# Fitting antibody side chains to the strands and loops of a DUF1425 protein

A surface that mixes charged groups, exposed backbone and small nonpolar patches poses an awkward chemical problem. A binder must cover enough of it to displace water, yet compensate the polar groups it buries. The strands and loops of this site, on a bacterial DUF1425 domain-containing protein, presented that problem to an antibody Fv.

Target sequence: MARRWIMLMLTAVFLAACAGTAPNVLHVQAGPGGLSSKKEEINDRGLARRIAFGEVSIRPLDLGSSMEAQVVLQNTSSRDVVFEYRFIWYDAAGFELSTVTSWIPAGLSGKEARGFKSTAPGPNAVSFRCMVRNLRPLTDTGS

Starting Fv: VH: QVQLVQSGAEVKKPGASVKVSCKAFGYTFTKYVIHWVRQAPGQGLEWVGWIKPYNGNTNYAQKFQGRVTMTRDTSISTAYMELSRLRSDDTAVYYCARSEGIFFDLDIWGQGTMVTVSS VL: DIQMTQSPSSVSASVGDRVTIACRASESISFFLNWYQQRPGKAPQLLIYAADSLRSGVPSRFSGSGSGTDFTLTINSLQPEDFATYYCQQGKNGIATFGGGTKLEIK

Folding the sequences together gives this model.
Amino acid sequence: MARRWIMLMLTAVFLAACAGTAPNVLHVQAGPGGLSSKKEEINDRGLARRIAFGEVSIRPLDLGSSMEAQVVLQNTSSRDVVFEYRFIWYDAAGFELSTVTSWIPAGLSGKEARGFKSTAPGPNAVSFRCMVRNLRPLTDTGS
Amino acid sequence: QVQLVQSGAEVKKPGASVKVSCKAFGYTFTKYVIHWVRQAPGQGLEWVGWIKPYNGNTNYAQKFQGRVTMTRDTSISTAYMELSRLRSDDTAVYYCARSEGIFFDLDIWGQGTMVTVSS
Amino acid sequence: DIQMTQSPSSVSASVGDRVTIACRASESISFFLNWYQQRPGKAPQLLIYAADSLRSGVPSRFSGSGSGTDFTLTINSLQPEDFATYYCQQGKNGIATFGGGTKLEIK
């Protein structure tokens, strides 16, 4: 009974990590003067202990007809890691505007901080979510 | 400065209609949602609905469905709320307010428009 | 429809006091809760968004907490300008619902 439950929990954690673990999310609103507000949603605390959301920058593009966002992600551990990220953009009523929503593979060396960028899909985008998931070590060996 | 400026007070008889305007200054009007919120004398805040100025889409509170119409004129950065078949219990201050985005926080409010419905 | 219940409906307090105002949603709204201050004869003003995030320019004596259904606004070391009515507002599902308000009066 206990060994079966441990196996099921390990299998469920593995399956949840691959299929059901919700991403960590930085919610960002861009006001008329730039960054207005942000809020972190942490669904994977192990990921949060290794990848931190850092500085958010918003800058105009194309003479102000579009914008680019940058979110710094920092690997706070000494080990190289890989993960997936994506940005989803929204209008002021909360409607999703992004048409390409694929997860993007990325890596960070130990202690590395790097800016990850996304371009707003159109002039009505004023909010975005920066999402991170599926953190794992670059090498999974005992060597 | 970012602000919302509303039309002046109105006195109406029961059965009439009222149209309140809300002009936006200092930001891109079409990027943000305009909400309408009313407050009867001595009472709390009551959400009436919102309009998305970009395309004119609206969402009304069920209580007002069929009596309220929200419109906008993007060329003059102005939103409108029209309430028809007025009753005495429609007497209230009517506010417009801008929501910032996905949190639906109302960060900028108009000064309010008093609408009085009396015989 | 989501119902928002504030308590108490009024509270009397003195300058320097700590005041706590509660807001309860009839179903989970996650952190999609905002707090407003309304002084007599004025439009409401946003204090706190997303349950616990202070709007720029709002004094640090204001704080918010909670998630799901139960939320709290706390004012530490009450100042004369804080005597006003406070409203919570849920913003989940593309609609806005206000609580009934809490009037904070000087003792």

Binder residues carry H: for the heavy chain or L: for the light chain, and unprefixed residues belong to the target. Numbering is sequential along each chain and follows no antibody scheme. Every structure was modeled, and each verdict on binding was a prediction drawn from that model, with nothing measured. Each trial applied its swaps to the running best, initially the starting Fv.

## Trial 1: L:A50->Y

The first swap replaced a methyl group in CDR-L2 with a phenolic ring. The starting Fv could not be placed reliably on the target, so L:A50 had no assignable partners. Predicted binding was weaker with tyrosine. The variant's placement was also uncertain, leaving no structural explanation, and alanine stayed.

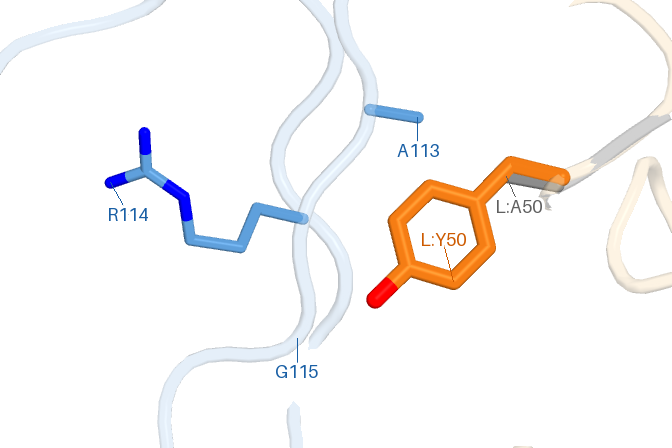
L:A50->Y near A113, R114 and G115, with the old binder laid onto the new pose, the old side chain gray, the new one orange and target residues blue. These views use one predicted model apiece and draw its polar contacts as dashes; the text goes by what most predictions agree on, which may be fewer bonds.

## Trial 2: L:A50->E

The same alanine, its contacts still unknown, became a negatively charged glutamate. This swap was computed to be unfavorable, and no dependable pose emerged. Two chemically different, larger residues had now fallen behind alanine, which suggested limited room at this position.

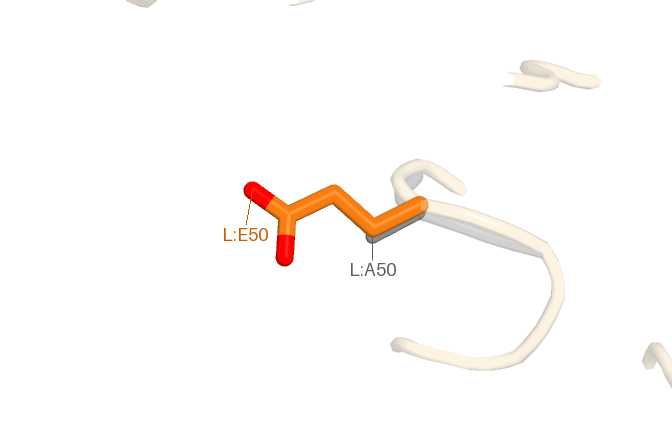
L:A50->E with the old binder laid onto the new pose and no target residue near enough to draw.

## Trial 3: H:G101->R

In CDR-H3, a glycine with no established contacts gave way to a long, cationic arginine. By the model, the variant was less likely to bind, and its orientation remained unresolved. Glycine permits close approaches and backbone angles that other residues resist, and losing either could have mattered.

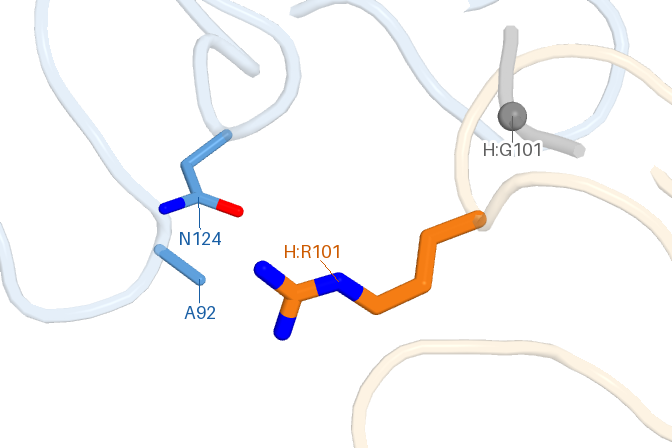
H:G101->R beside A92 and N124, with the old binder superposed on the new pose.

## Trial 4: H:K31->F/H:Y32->L

Two CDR-H1 neighbors, neither with reliable partners, were made more hydrophobic together. Predicted binding was reduced. The pair removed a charge and a hydroxyl while changing both shapes, and without a trustworthy pose or separate swaps the cost could not be apportioned.

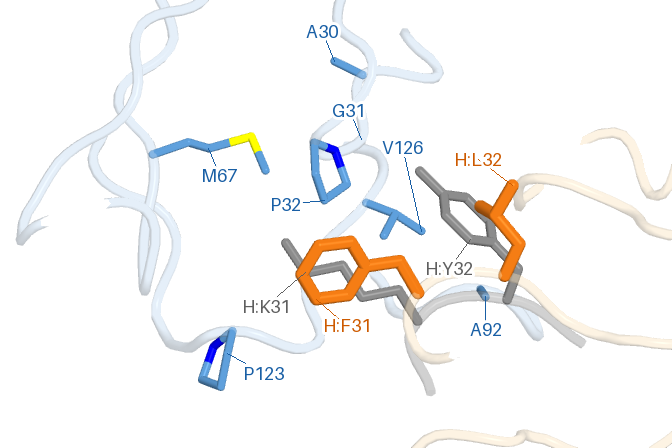
H:K31->F/H:Y32->L with A30, G31, P32, M67, A92, P123 and V126.

## Trial 5: H:Y32->F

This swap kept the ring of H:Y32, still unplaced on the target, and removed only its hydroxyl. It was predicted to destabilize the complex, so the starting Fv remained the running best. A lost hydrogen bond was a reasonable guess, although neither model was secure enough to show one.

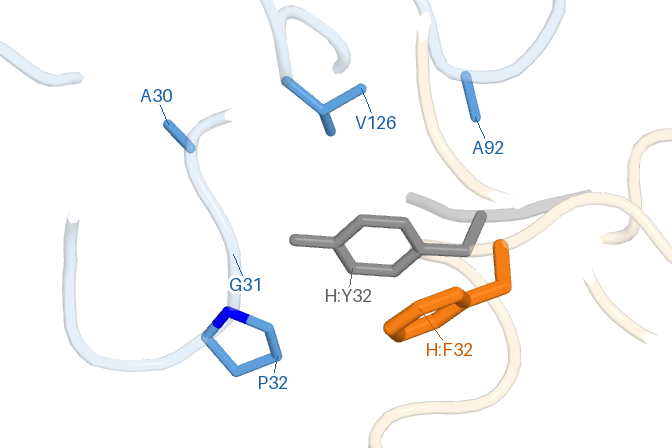
H:Y32->F among A30, G31, P32, A92 and V126.

## Trial 6: L:S53->Q

A CDR-L2 serine with no assigned contacts was lengthened to glutamine, another neutral polar residue. Predicted binding was greatly improved, and the variant became the running best.

The Fv now had a credible pose, with L:Q53 resting against K39. Glutamine's extra reach may have let it meet the long lysine side chain. One contact hardly explained so large a change, however, and the gain probably reflected the whole interface settling into place in the model.

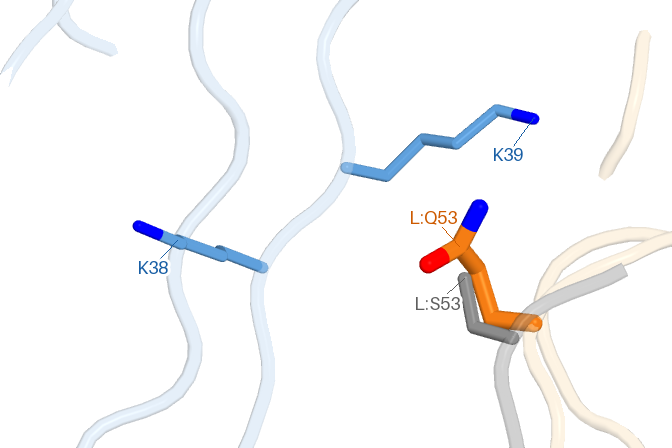
L:S53->Q next to K38 and K39.

## Trial 7: L:F31->Y

In CDR-L1, L:F31 lay against H27, K39 and E41, and the swap added a hydroxyl to its ring. Predicted binding was far weaker, and the model no longer found a convincing placement. Polar neighbors do not guarantee a home for a hydroxyl. The phenyl ring probably used the histidine ring and the methylenes of the charged residues, where an added oxygen could crowd the fit or be buried without a partner.

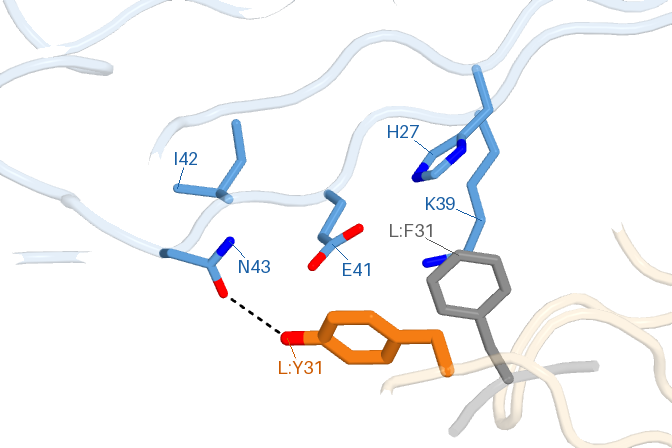
L:F31->Y with H27, K39, E41, I42 and N43.

## Trial 8: H:I102->L

The isoleucine exchanged here for its isomer sat in CDR-H3, touching H27, Y90, S127 and R129 while its backbone hydrogen-bonded to Q29 and S127. Leucine was computed to be strongly unfavorable, and the pose became unreliable. Since size and hydrophobicity scarcely changed, shape was the likely cause. Isoleucine's branch at the beta carbon may have both fitted the surface and held the backbone in position for its hydrogen bonds.

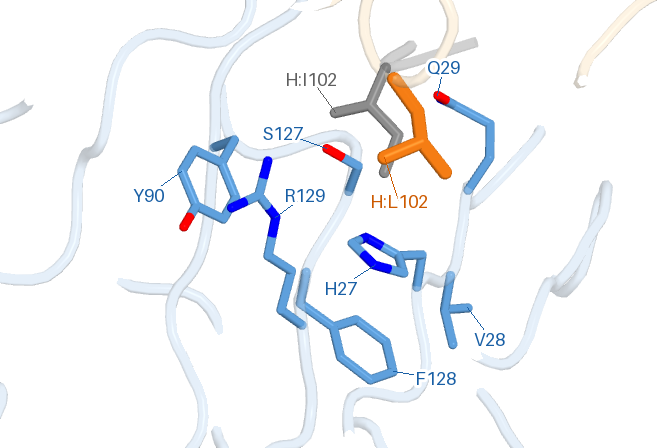
H:I102->L amid H27, V28, Q29, Y90, S127, F128 and R129.

## Trial 9: H:E100->L

Also in CDR-H3, H:E100 made a hydrogen bond to S36, which the incoming leucine side chain could not reproduce. The swap was predicted to stabilize the complex and joined L:S53->Q in the running best.

Leucine nestled against Q29 and V126, and its backbone bonded to Q29. Nearby, H:K31 gained a hydrogen bond to the P123 backbone, while H:Y27 left P32 and H:Y32 lost both its G31 contact and its bond to the A30 backbone. A carboxylate is expensive to strip of water, and one bond to serine may have repaid less than nonpolar packing did.

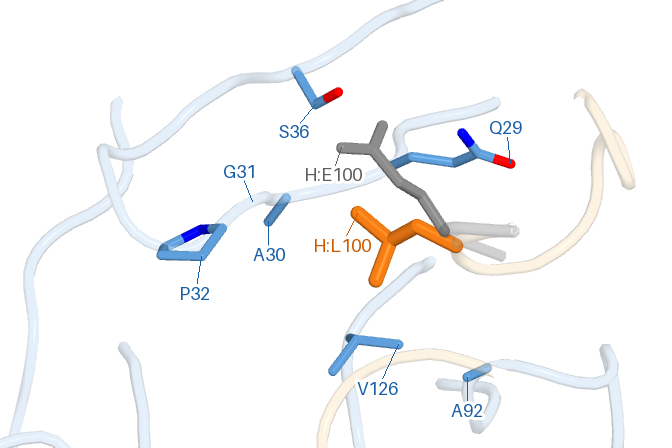
H:E100->L with Q29, A30, G31, P32, S36, A92 and V126.

## Trial 10: H:D105->Y

Another CDR-H3 carboxylate, hydrogen-bonded to Q29, was replaced by tyrosine. The model judged this variant less likely to bind, and aspartate stayed.

Tyrosine bonded to both Q29 and S37. The H:G101 backbone gained a bond to Q29 and L:Y49 gained one to S37, but the H:F103 backbone lost its bond to Q29. The bulky ring may have disturbed the loop's fit around that glutamine in a way the added hydrogen bonds could not offset.

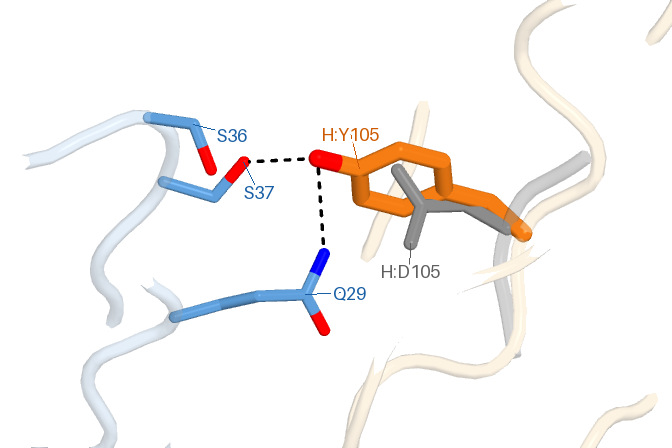
H:D105->Y beside Q29, S36 and S37.

## Trial 11: H:L100->T/H:F104->A

Two CDR-H3 side chains were shortened at once: H:L100, which contacted Q29 and V126, and H:F104, which covered A93. Predicted binding was sharply reduced, with no reliable pose left to inspect. Loss of nonpolar bulk supporting the loop was a plausible cause, though either swap could have accounted for most of it.

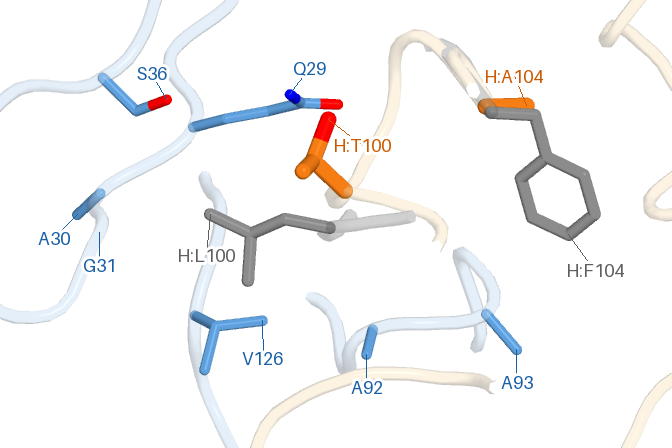
H:L100->T/H:F104->A laid onto the earlier design's pose, with Q29, A30, G31, S36, A92, A93 and V126.

## Trial 12: H:Y54->F

This swap removed the hydroxyl from a CDR-H2 tyrosine that hydrogen-bonded to D91 and leaned on D91 and N124. Predicted binding was essentially unchanged, and the running best kept tyrosine. Phenylalanine lay against P123 and N124, so the bond to D91 appeared dispensable as long as a ring covered this loop surface.

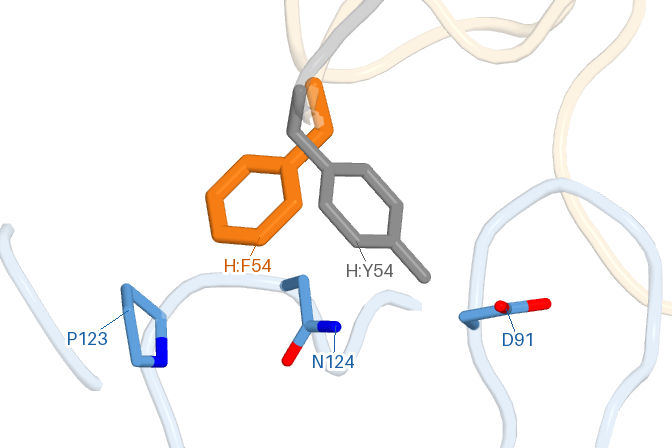
H:Y54->F near D91, P123 and N124.

## Trial 13: H:K52->H/L:G94->M

In CDR-H2, H:K52 formed a salt bridge with D91 and contacted A93, while L:G94 in CDR-L3 only grazed A93. With histidine and methionine in their respective places, predicted binding was stronger, and both swaps were carried forward.

Histidine made only glancing contact with D91, A92 and A93, whereas methionine reached the target's G94 and F95. H:Y32 regained its bond to the A30 backbone and met V126, and H:L100 gained P32. Meanwhile H:K31 lost its bond to P123 and H:Y54 let go of D91. New nonpolar contact may have outweighed the lost polar pairings, but neither swap was tested alone, so the credit belonged to the pair.

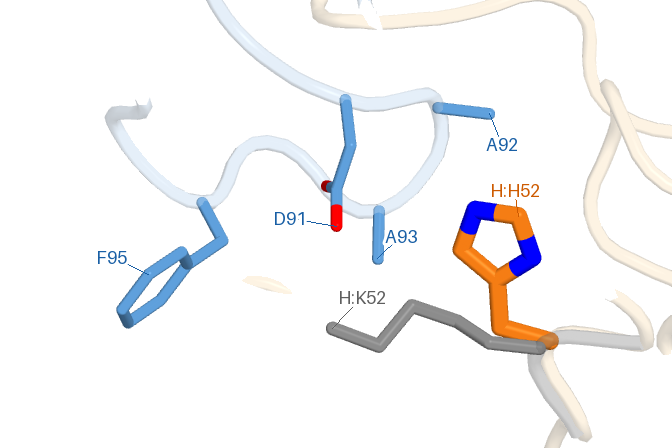
H:K52->H with D91, A92, A93 and F95.

## Trial 14: H:L100->R/L:F31->Y

Arginine replaced the leucine now resting on P32, and tyrosine replaced the phenylalanine spanning H27, K39 and E41. The combination was computed to be unfavorable and was not kept.

Arginine merely brushed Q29, S37 and V126. Tyrosine retained K39 and E41 but lost H27, and H:Y32 lost its bond to the A30 backbone. Poorer packing at both positions seemed likely, but since L:F31->Y had already been costly alone, arginine's own effect remained uncertain.

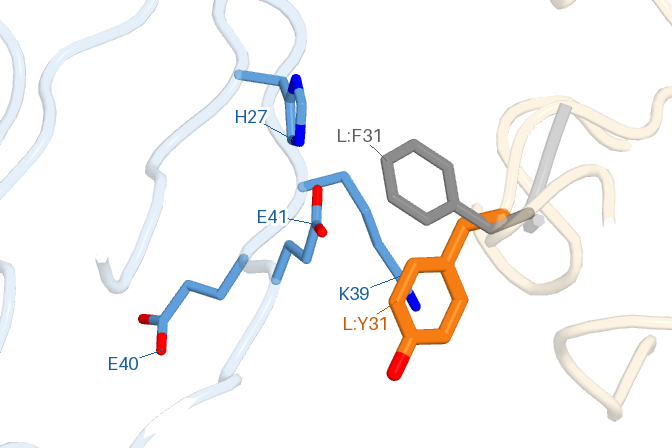
L:F31->Y alongside H27, K39, E40 and E41.

## Trial 15: H:H52->Y

The histidine skimming D91, A92 and A93 was enlarged to tyrosine. The swap was computed to be roughly neutral, so histidine stayed. Tyrosine sat more fully against all three residues, but H:Y32 lost its A30 bond and V126 contact, and H:L100 came off P32. Closer contact on one side of the site was apparently paid for on the other.

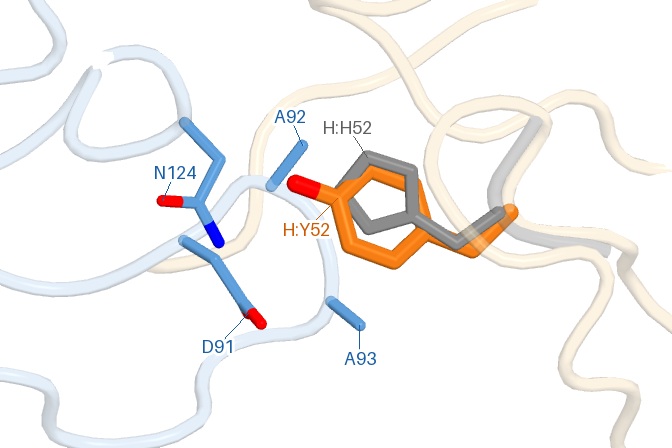
H:H52->Y beside D91, A92, A93 and N124.

## Trial 16: H:Y32->W

Tryptophan replaced the CDR-H1 tyrosine that bonded to the A30 backbone and lay against P32 and V126. By the model, the variant was about as likely to bind, and the running best stood.

The indole kept only P32, and the CDR-H3 contacts shifted. H:L100 moved from P32 to A92, H:G101 traded its Q29 bond for a backbone-to-backbone bond with A92, and H:I102 gained packing on Q29 while losing Y90. These new contacts may have offset the loss of the hydroxyl, which phenylalanine had not managed in the starting Fv.

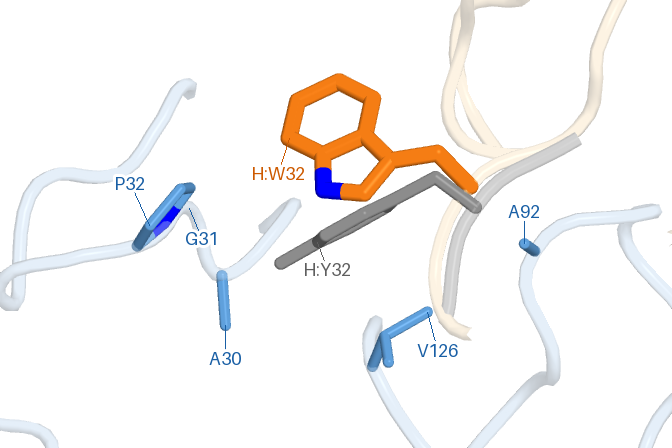
H:Y32->W with A30, G31, P32, A92 and V126.

## The overall best design

The best design came from trial 13 and carried H:K52->H/H:E100->L/L:S53->Q/L:G94->M. Its predicted binding was far stronger than that of the starting Fv, and its interface was modeled with confidence.

Final Fv: VH: QVQLVQSGAEVKKPGASVKVSCKAFGYTFTKYVIHWVRQAPGQGLEWVGWIHPYNGNTNYAQKFQGRVTMTRDTSISTAYMELSRLRSDDTAVYYCARSLGIFFDLDIWGQGTMVTVSS VL: DIQMTQSPSSVSASVGDRVTIACRASESISFFLNWYQQRPGKAPQLLIYAADQLRSGVPSRFSGSGSGTDFTLTINSLQPEDFATYYCQQGKNMIATFGGGTKLEIK

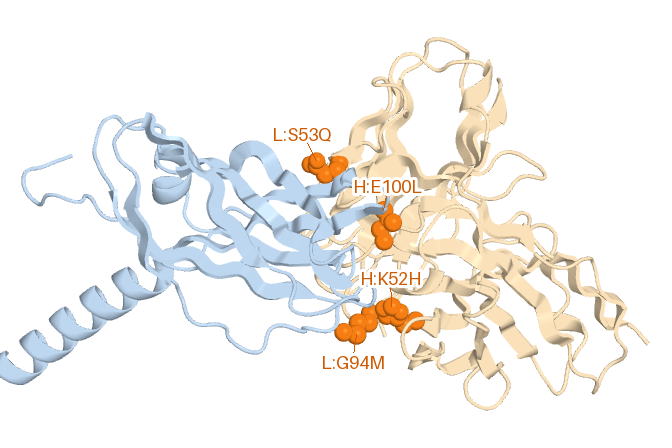
The whole final complex, with the target pale blue, the binder pale orange and side chains that differ from the start as orange spheres.

## What this target wants from a binder

The predictions favored an interface built around CDR-H3 and the target's Q29, which made hydrogen bonds with H:D105 and the backbones of H:G101, H:I102 and H:F103. Glycine was preferred to arginine at H:101, beta-branched isoleucine to leucine at H:102, and compact aspartate to tyrosine at H:105. Nonpolar leucine did best at H:100. H:F103, never varied, spread across H27, Q29 and S37 through K39, while H:F104 joined H:V33 and H:W50 over A93.

On the light chain, the models favored a plain phenyl ring at L:31 and a small residue at L:50, both against K39, which also formed a salt bridge with L:D52. Glutamine at L:53 brought the largest predicted gain, although it was not among the final direct contacts. Methionine at L:94, covering the target's G94 and F95, was favored together with histidine at H:52.

Positions H:32, H:52 and H:54 each tolerated another aromatic residue, and polar pairing with D91 appeared optional. The predictions argued against enlarging L:A50, adding a hydroxyl to L:F31, simply removing that of H:Y32, or shrinking H:L100 and H:F104 together. Around H27, even conservative swaps were computed to be very costly, so exact shape seemed to matter more there than chemical class.